Mutating a minibinder against muconolactone delta-isomerase

The target, muconolactone delta-isomerase: MLFHVKMIVKLPVDMDPGKAFKLKADEKELAQGLMREGKWRRLWRIAGQYANYSVFDVASVQELHDTLMQLPLFPYMEIEVNPLCRHPSSIREDDSWSNLKKAGVRRPINPRHHNYKTRPEP

The starting binder, a 69-residue minibinder: SEGYRLFRRLFDENVAAIERGADRAVSEAELPAAGELRRMEITVTPPYDADGELLPTIRYRPVPPPPRR

The two are predicted to dock like this:
């Protein structure tokens, strides 16, 4: 199942800098592990904010809840979750959640469409 | 850990209420965070129908402590 997730981080201004550093480091390690598993499928910084737009690919809304609660920064976040389905106008095979019937996530971007700007980023 | 187990139970109850036809479910609990307690609110609302299944929209937000009197 695909979920769009907006996370806004609101750390206390007077939080101990060492504590904040550890929370951020632990968050980064967990997030990168979830990305390697394919569960945290997209992550973008919202420019000018301590916030992100993300796409999660997990089995259920319960798994999403458990995953978000494990984030060290979870108690400091405002989070909005919207479930996603494939849009009928979509032309990308990887606009679906992970599936075993279609090779969506590994499908190459067509390199012969020179008018398209596609660049994978981590 | 006890706060997180309670919070998961409240989440599951909110989802079950939406699945039974409620149009909104709200819960809050205190969670341990870096040596303190922080209040977190969960709001669950029904989304648009997706492939014949109702998938909930969820919001989590920190709730300020209640005013002292």
């Amino acid at each position: 199942m695909l979920f769009h997730v907006k996370m806004i981080v609101k750390l206390p201004v007077d939080m101990d800098p060492g504590k904040a550093f550890k929370l951020k480091a632990d968050e980064k390690e967990l997030a990168q592990g979830l990305m390697r598993e394919g569960k945290w499928r997209r992550l973008w910084r919202i420019a000018g904010q301590y916030a992100n737009y993300s796409v999660f690919d997990v089995a259920s809304v319960q798994e999403l809840h458990d995953t978000l609660m494990q984030l060290p920064l979870f108690p400091y976040m405002e989070i909005e979750v919207n479930p996603l389905c494939r849009h009928p106008s979509s032309i990308r095979e990887d606009d679906s959640w992970s599936n075993l019937k279609k090779a969506g996530v590994r499908r190459p971007i067509n390199p012969r469409h020179h008018n398209y700007k596609t660049r994978p980023e981590p | 850990s006890e706060g997180y187990r309670l919070f998961r139970r409240l989440f599951d109850e909110n989802v079950a209420a939406i699945e039974r036809g409620a149009d909104r479910a709200v819960s809050e609990a205190e969670l341990p965070a870096a040596g303190e307690l922080r209040r977190m609110e969960i709001t669950v609302t029904p989304p648009y129908d997706a492939d014949g299944e109702l998938l909930p929209t969820i919001r989590y937000r920190p709730v300020p402590p209640p005013p002292r009197r």

The site on the target has three main parts: a helix bearing V61, Q62, H65, D66 and M69, a loop bearing F74, P75 and Y76, and a strand running from M77 to P83. The binder lays its first helix against the target helix and covers the loop with side chains from its first two strands. Its third strand pairs with the target strand through backbone hydrogen bonds.

All the structures and binding effects described here come from computation, not measurement. Each mutant is made from the best design so far, called the template, and compared with it. Mutations are always in the binder.

1. The F7→L mutant is predicted to bind about as well as the template. F7, in the first helix, rests against target H65, M69 and F74. Leucine keeps M69 and F74 but loses H65, while elsewhere binder L31 gains target P75 and binder R59 loses target E80. A smaller hydrophobic side chain seems adequate here, but with no gain, F7 stays.

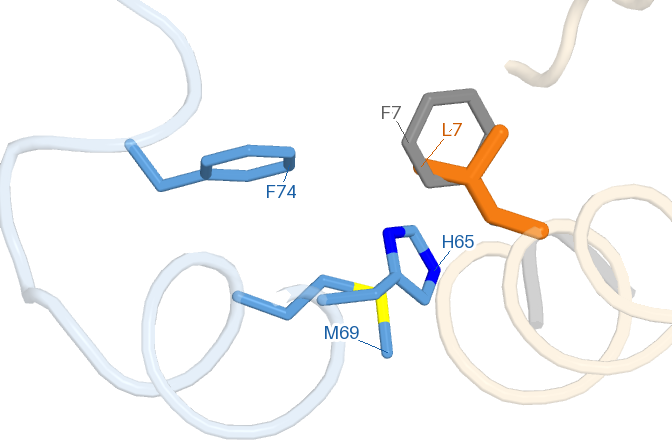
F7→L beside target H65, M69 and F74, with the old side chain in gray, the new one in orange and target residues in blue. Dashes in these pictures mark polar contacts in a single prediction; the text counts only contacts that most of the models share.

2. For I58→W, the computed effect on binding is unfavorable. I58, in the third strand, fits against target V61 and V81 and shares a backbone hydrogen bond with V81. The mutant cannot be placed reliably on the target, so its contacts are unknown. A plausible inference is that the indole ring is too bulky for the space between the target's helix and strand. I58 is kept.

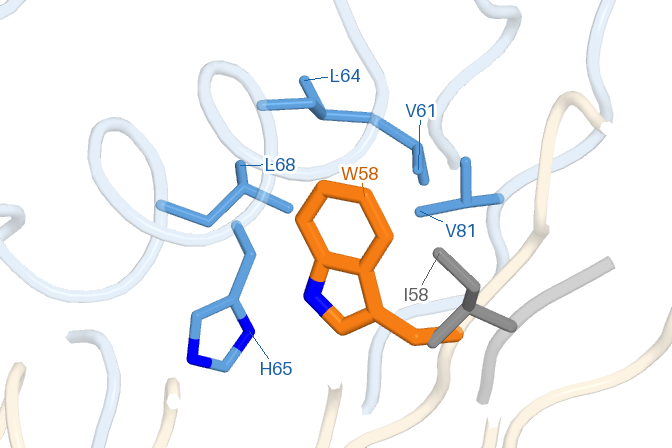
I58→W, with the mutant laid onto the template's pose, among target V61, L64, H65, L68 and V81.

3. T57→V leaves the binder's predicted hold on the target about as it was. This third-strand position only grazes target V81, N82 and P83, with either side chain. Valine replaces a hydroxyl with a methyl and keeps the β-branched shape that suits a strand. The mutation is not adopted.

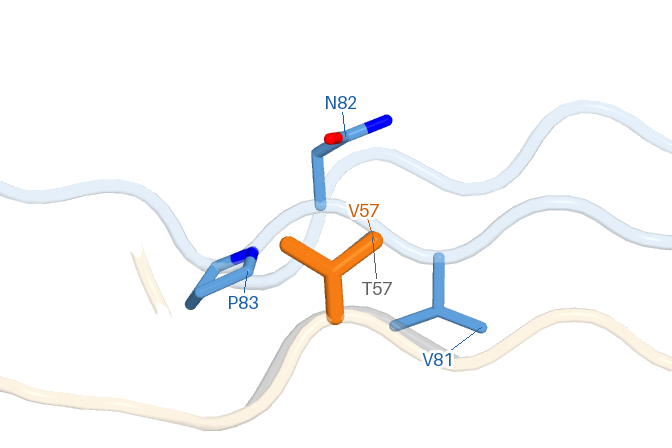
T57→V beside target V81, N82 and P83.

4. The P47→A mutant is predicted to be a far stronger binder than the template. P47, in the second strand, has no lasting contact with the target, and alanine merely brushes target P83, so the contacts do not explain so large a gain. Proline restricts the backbone and lacks an amide hydrogen, and removing it may let the binder's sheet settle into a better shape. This mutant becomes the template.

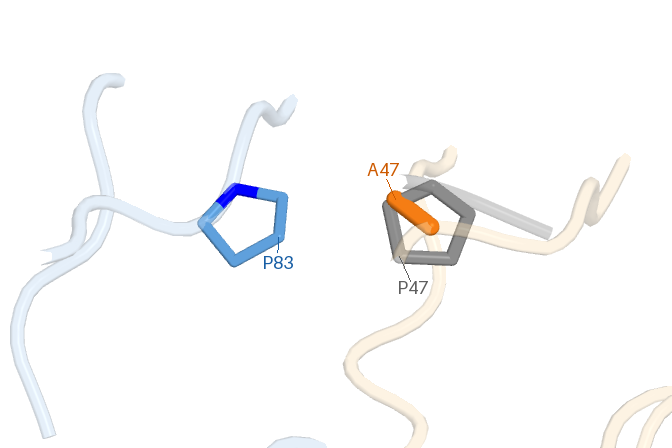
P47→A near target P83, with the old binder laid onto the new pose.

5. For E41→Q, the prediction is neutral. The mutation removes a negative charge from the second strand while keeping the side chain's size. Neither residue is in steady contact with the target, which probably explains the indifference. E41 remains.

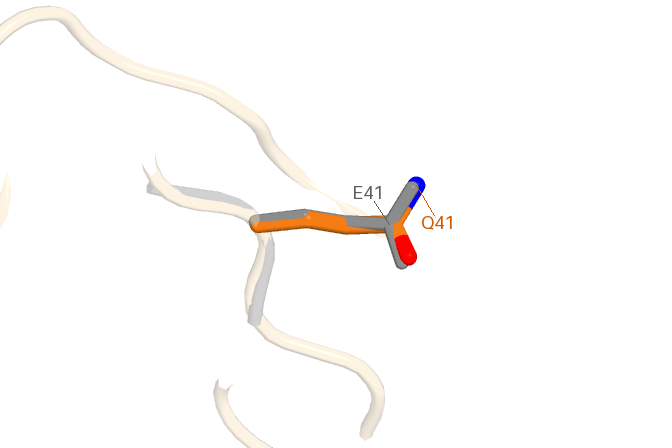
E41→Q, with no target residue near enough to be drawn.

6. R38→K leaves the modelled grip essentially unchanged. From the second strand, R38 lies against target P75 and Y76 and donates a hydrogen bond to the backbone of P75. Lysine loses that bond but preserves the packing and the positive charge, suggesting that the bond itself adds little. The template keeps arginine.

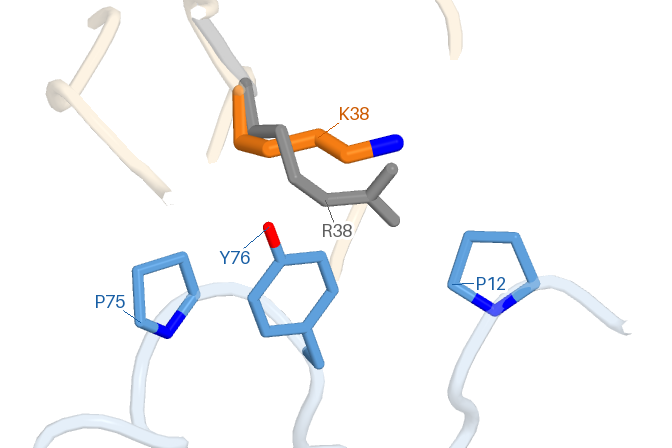
R38→K beside target P12, P75 and Y76.

7. The R61→H mutant is about level with the template in predicted binding. In the current template, R61 of the third strand makes only glancing contact with target M77 and E78, and histidine does the same. Arginine near glutamate might suggest a salt bridge, but none is modelled, so a shorter, mostly uncharged side chain may have little to lose. R61 stays.

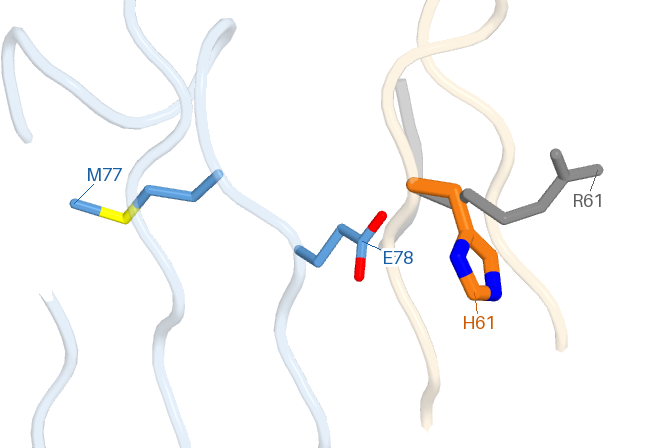
R61→H beside target M77 and E78.

8. R61→K is computed to have a neutral effect on binding. Lysine retains the positive charge and skims the same target residues, M77 and E78. With arginine, histidine and lysine all faring alike, the exact side chain seems to matter little here. The template is unchanged.

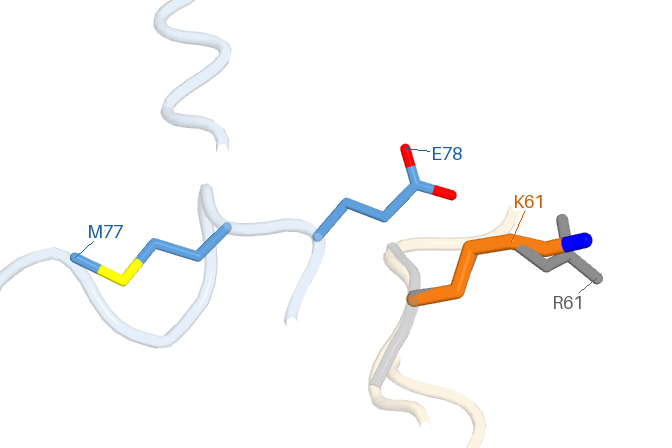
R61→K beside target M77 and E78.

9. D23→E leaves the expected hold much as it was. D23 sits in a binder loop without persistent target contact. Glutamate carries the same charge one methylene farther out and still finds no steady partner, so the mutation is set aside.

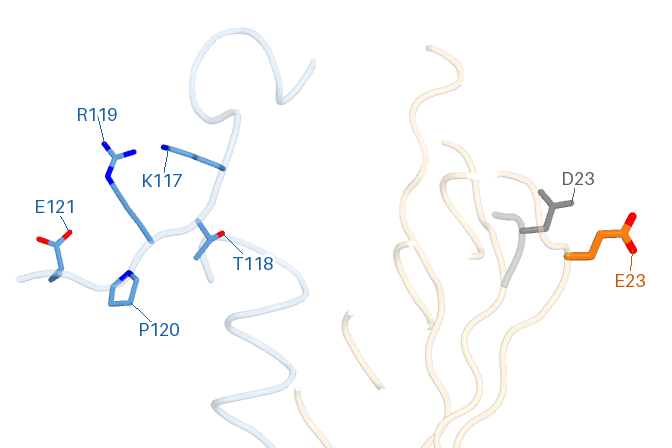
D23→E with target K117, T118, R119, P120 and E121.

10. The A34→G mutant is predicted to bind much like the template. A34, in a binder loop, touches target K19 in this template. Glycine gives up that packing and shows a hydrogen bond from its backbone to K19 instead. Such a bond needs no side chain, which may be why the methyl group is dispensable. A34 is retained.

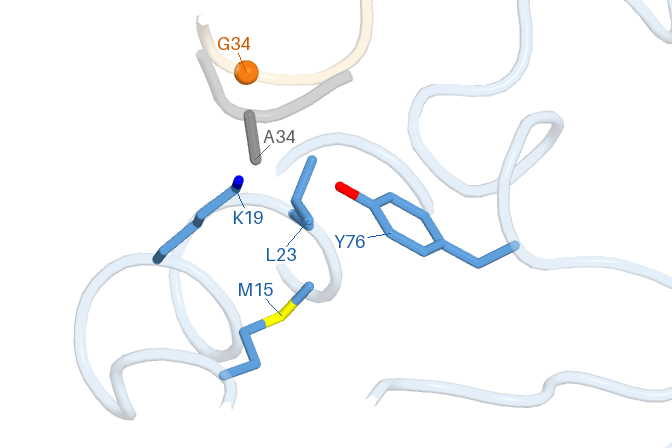
A34→G with target M15, K19, L23 and Y76.

11. For R8→N, the computed verdict is neutral. R8, in the first helix, lies along target Q62 and D66 and forms a salt bridge with D66. The shorter, uncharged asparagine instead hydrogen-bonds to target H65 and leans on M69. The new contacts may offset the old, or the salt bridge may be worth little, as is common where water competes for the charges. R8 stays.

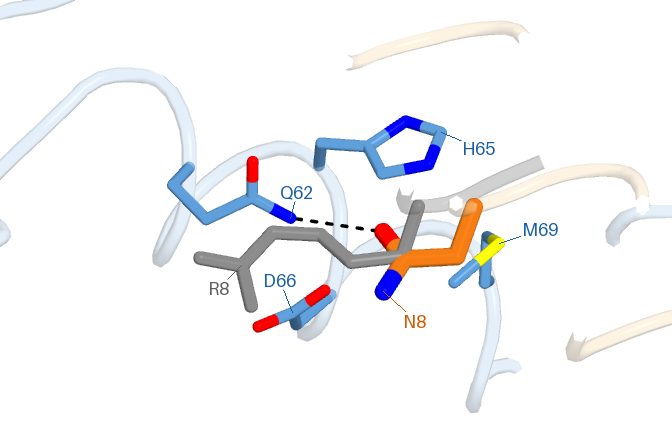
R8→N beside target Q62, H65, D66 and M69.

12. E53→Y leaves predicted binding about where it was. E53, in the third strand, has no stable partner on the target, whereas tyrosine reaches target R107. Aromatic rings often pair well with arginine, but this contact lies outside the main site and brings no evident benefit. It is not carried forward.

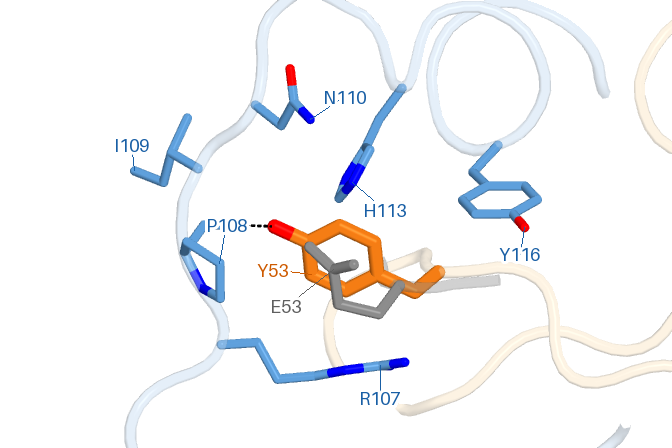
E53→Y with target R107, P108, I109, N110, H113 and Y116.

13. The Y60→W mutant is predicted to be a far weaker binder than the template. Y60, in the third strand, nestles among target H65, L68, F74 and I79, with a side-chain hydrogen bond to H65 and a backbone one to I79. Tryptophan keeps the packing and the backbone bond and even adds target V81, but the bond to H65 disappears and the binder shifts. Binder F7 loses target M69 and F74, and binder R8 no longer packs against target D66. Meanwhile binder A33 gains target F74, and binder A34 gains target P72 and P75. The likely reading is that the larger ring fits only by displacing the first helix, although the costs of added bulk and a lost hydroxyl cannot be separated. Y60 is kept.

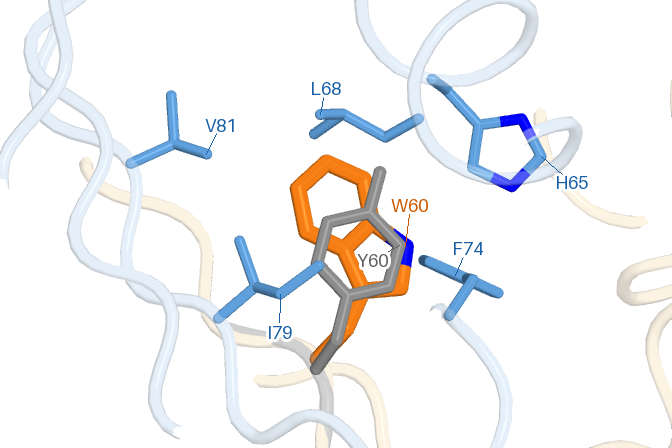
Y60→W among target H65, L68, F74, I79 and V81.

14. The modelled effect of L55→V on binding is neutral. L55, in the third strand, contacts target M1 and P83. Valine keeps both and adds target F3, while binder A50 picks up target C85. Either aliphatic side chain appears to serve this nonpolar patch, and the added contacts give no clear advantage. L55 remains.

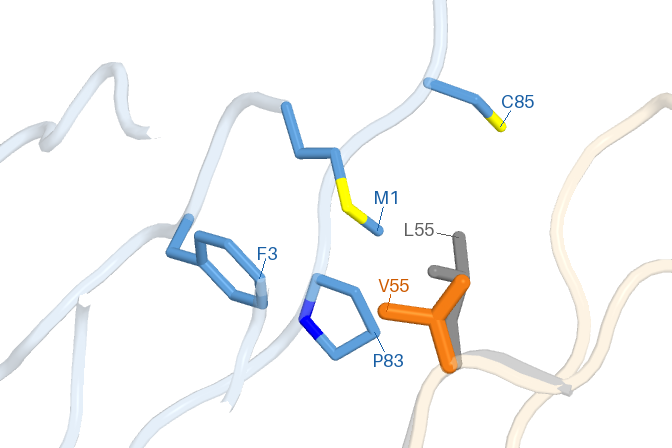
L55→V beside target M1, F3, P83 and C85.

15. E53→H leaves the computed hold on the target roughly unchanged. Histidine, like glutamate, makes no lasting target contact from this third-strand position. Glutamate, tyrosine and histidine all perform similarly, which suggests that the interface depends little on this side chain. E53 stays.

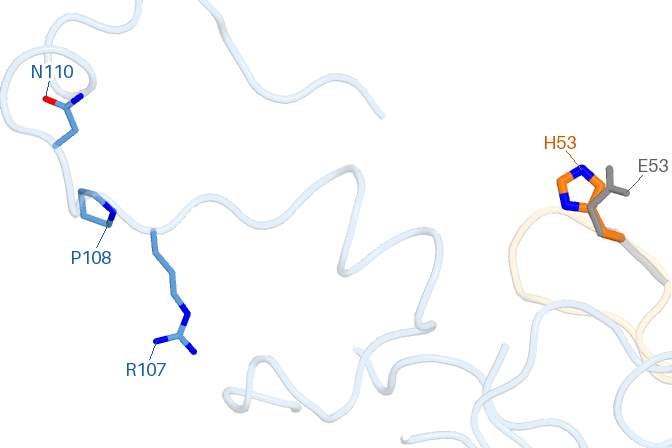
E53→H with target R107, P108 and N110.

16. The Y4→F mutant is expected to bind about as tightly as the template. In the first helix, either ring rests on target M69. Methionine packs well against aromatic rings, and the tyrosine hydroxyl appears unnecessary for this contact. The template keeps Y4.

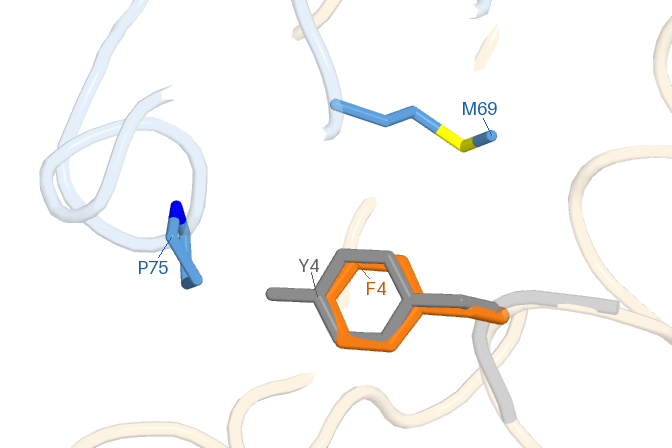
Y4→F with target M69 and P75.

17. T57→V is now evaluated on the template carrying A47, and the prediction is favorable. Valine, like threonine, only grazes target V81, N82 and P83, and elsewhere binder Y60 loses its contact with target L68, so the contacts do not account for the gain. The same mutation is neutral in mutant 3, where P47 is still present. Valine may help the third strand only once that proline is gone from the second, but this is an inference. The mutant becomes the template.

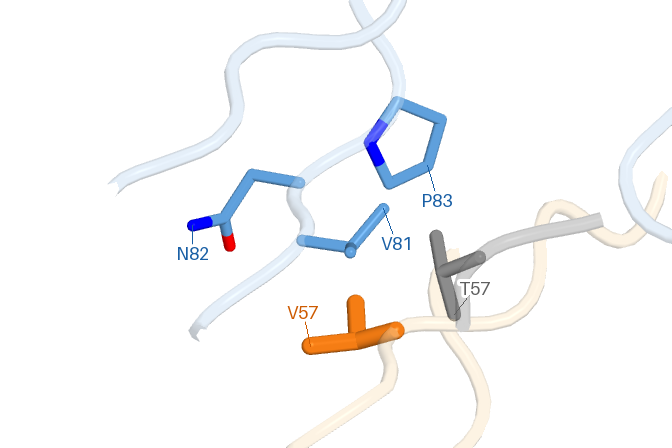
T57→V in the binder carrying A47, beside target V81, N82 and P83.

18. E30→N leaves the predicted grip about the same. This first-strand side chain becomes shorter and loses its charge, but it has no steady contact with the target before or after. E30 is retained.

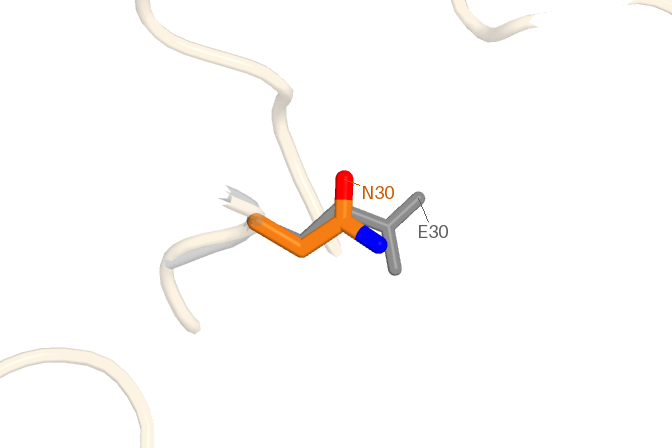
E30→N, with no target residue near enough to be drawn.

The best design overall is P47→A + T57→V. It is predicted to bind far better than the starting binder, and its interface is modelled with confidence.

Its sequence: SEGYRLFRRLFDENVAAIERGADRAVSEAELPAAGELRRMEITVTPAYDADGELLPVIRYRPVPPPPRR

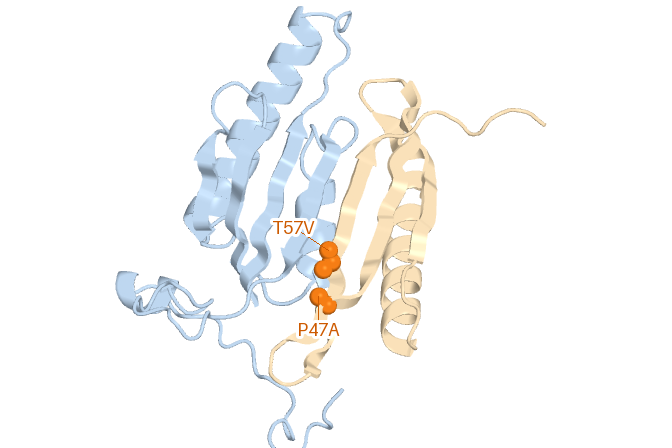
The whole final complex, with the target in pale blue, the binder in pale orange and the side chains from P47→A + T57→V as orange spheres.

What does this target want from a binder? The predictions favor a strand that pairs with the backbone of target I79 and V81 and presents side chains of the appropriate size. At binder position 58, that means isoleucine against target V61 and V81. At position 60, it means tyrosine, with its ring against target F74 and I79 and its hydroxyl bonded to H65. Tryptophan is to be avoided at both positions, especially 60.

Around this center, the favored designs cover the target's nonpolar surface. Binder position 4 accepts tyrosine or phenylalanine against target M69, position 7 phenylalanine or leucine against M69 and F74, and position 55 leucine or valine against P83. Position 38 takes arginine or lysine along target P75 and Y76. Binder F11, L31, A33, M40 and P62 also contribute packing, though no mutant tests them. Changes to the charged residues at binder positions 8, 23, 30, 41, 53 and 61 make little predicted difference.

Finally, the predictions favor alanine over proline at binder position 47 and, with that alanine in place, valine at 57. Both are strand positions that scarcely reach the target. The approach the predictions support is to preserve the fit at 58 and 60, to examine the strands that hold those residues in place, and to avoid assuming that an extra contact will improve predicted binding.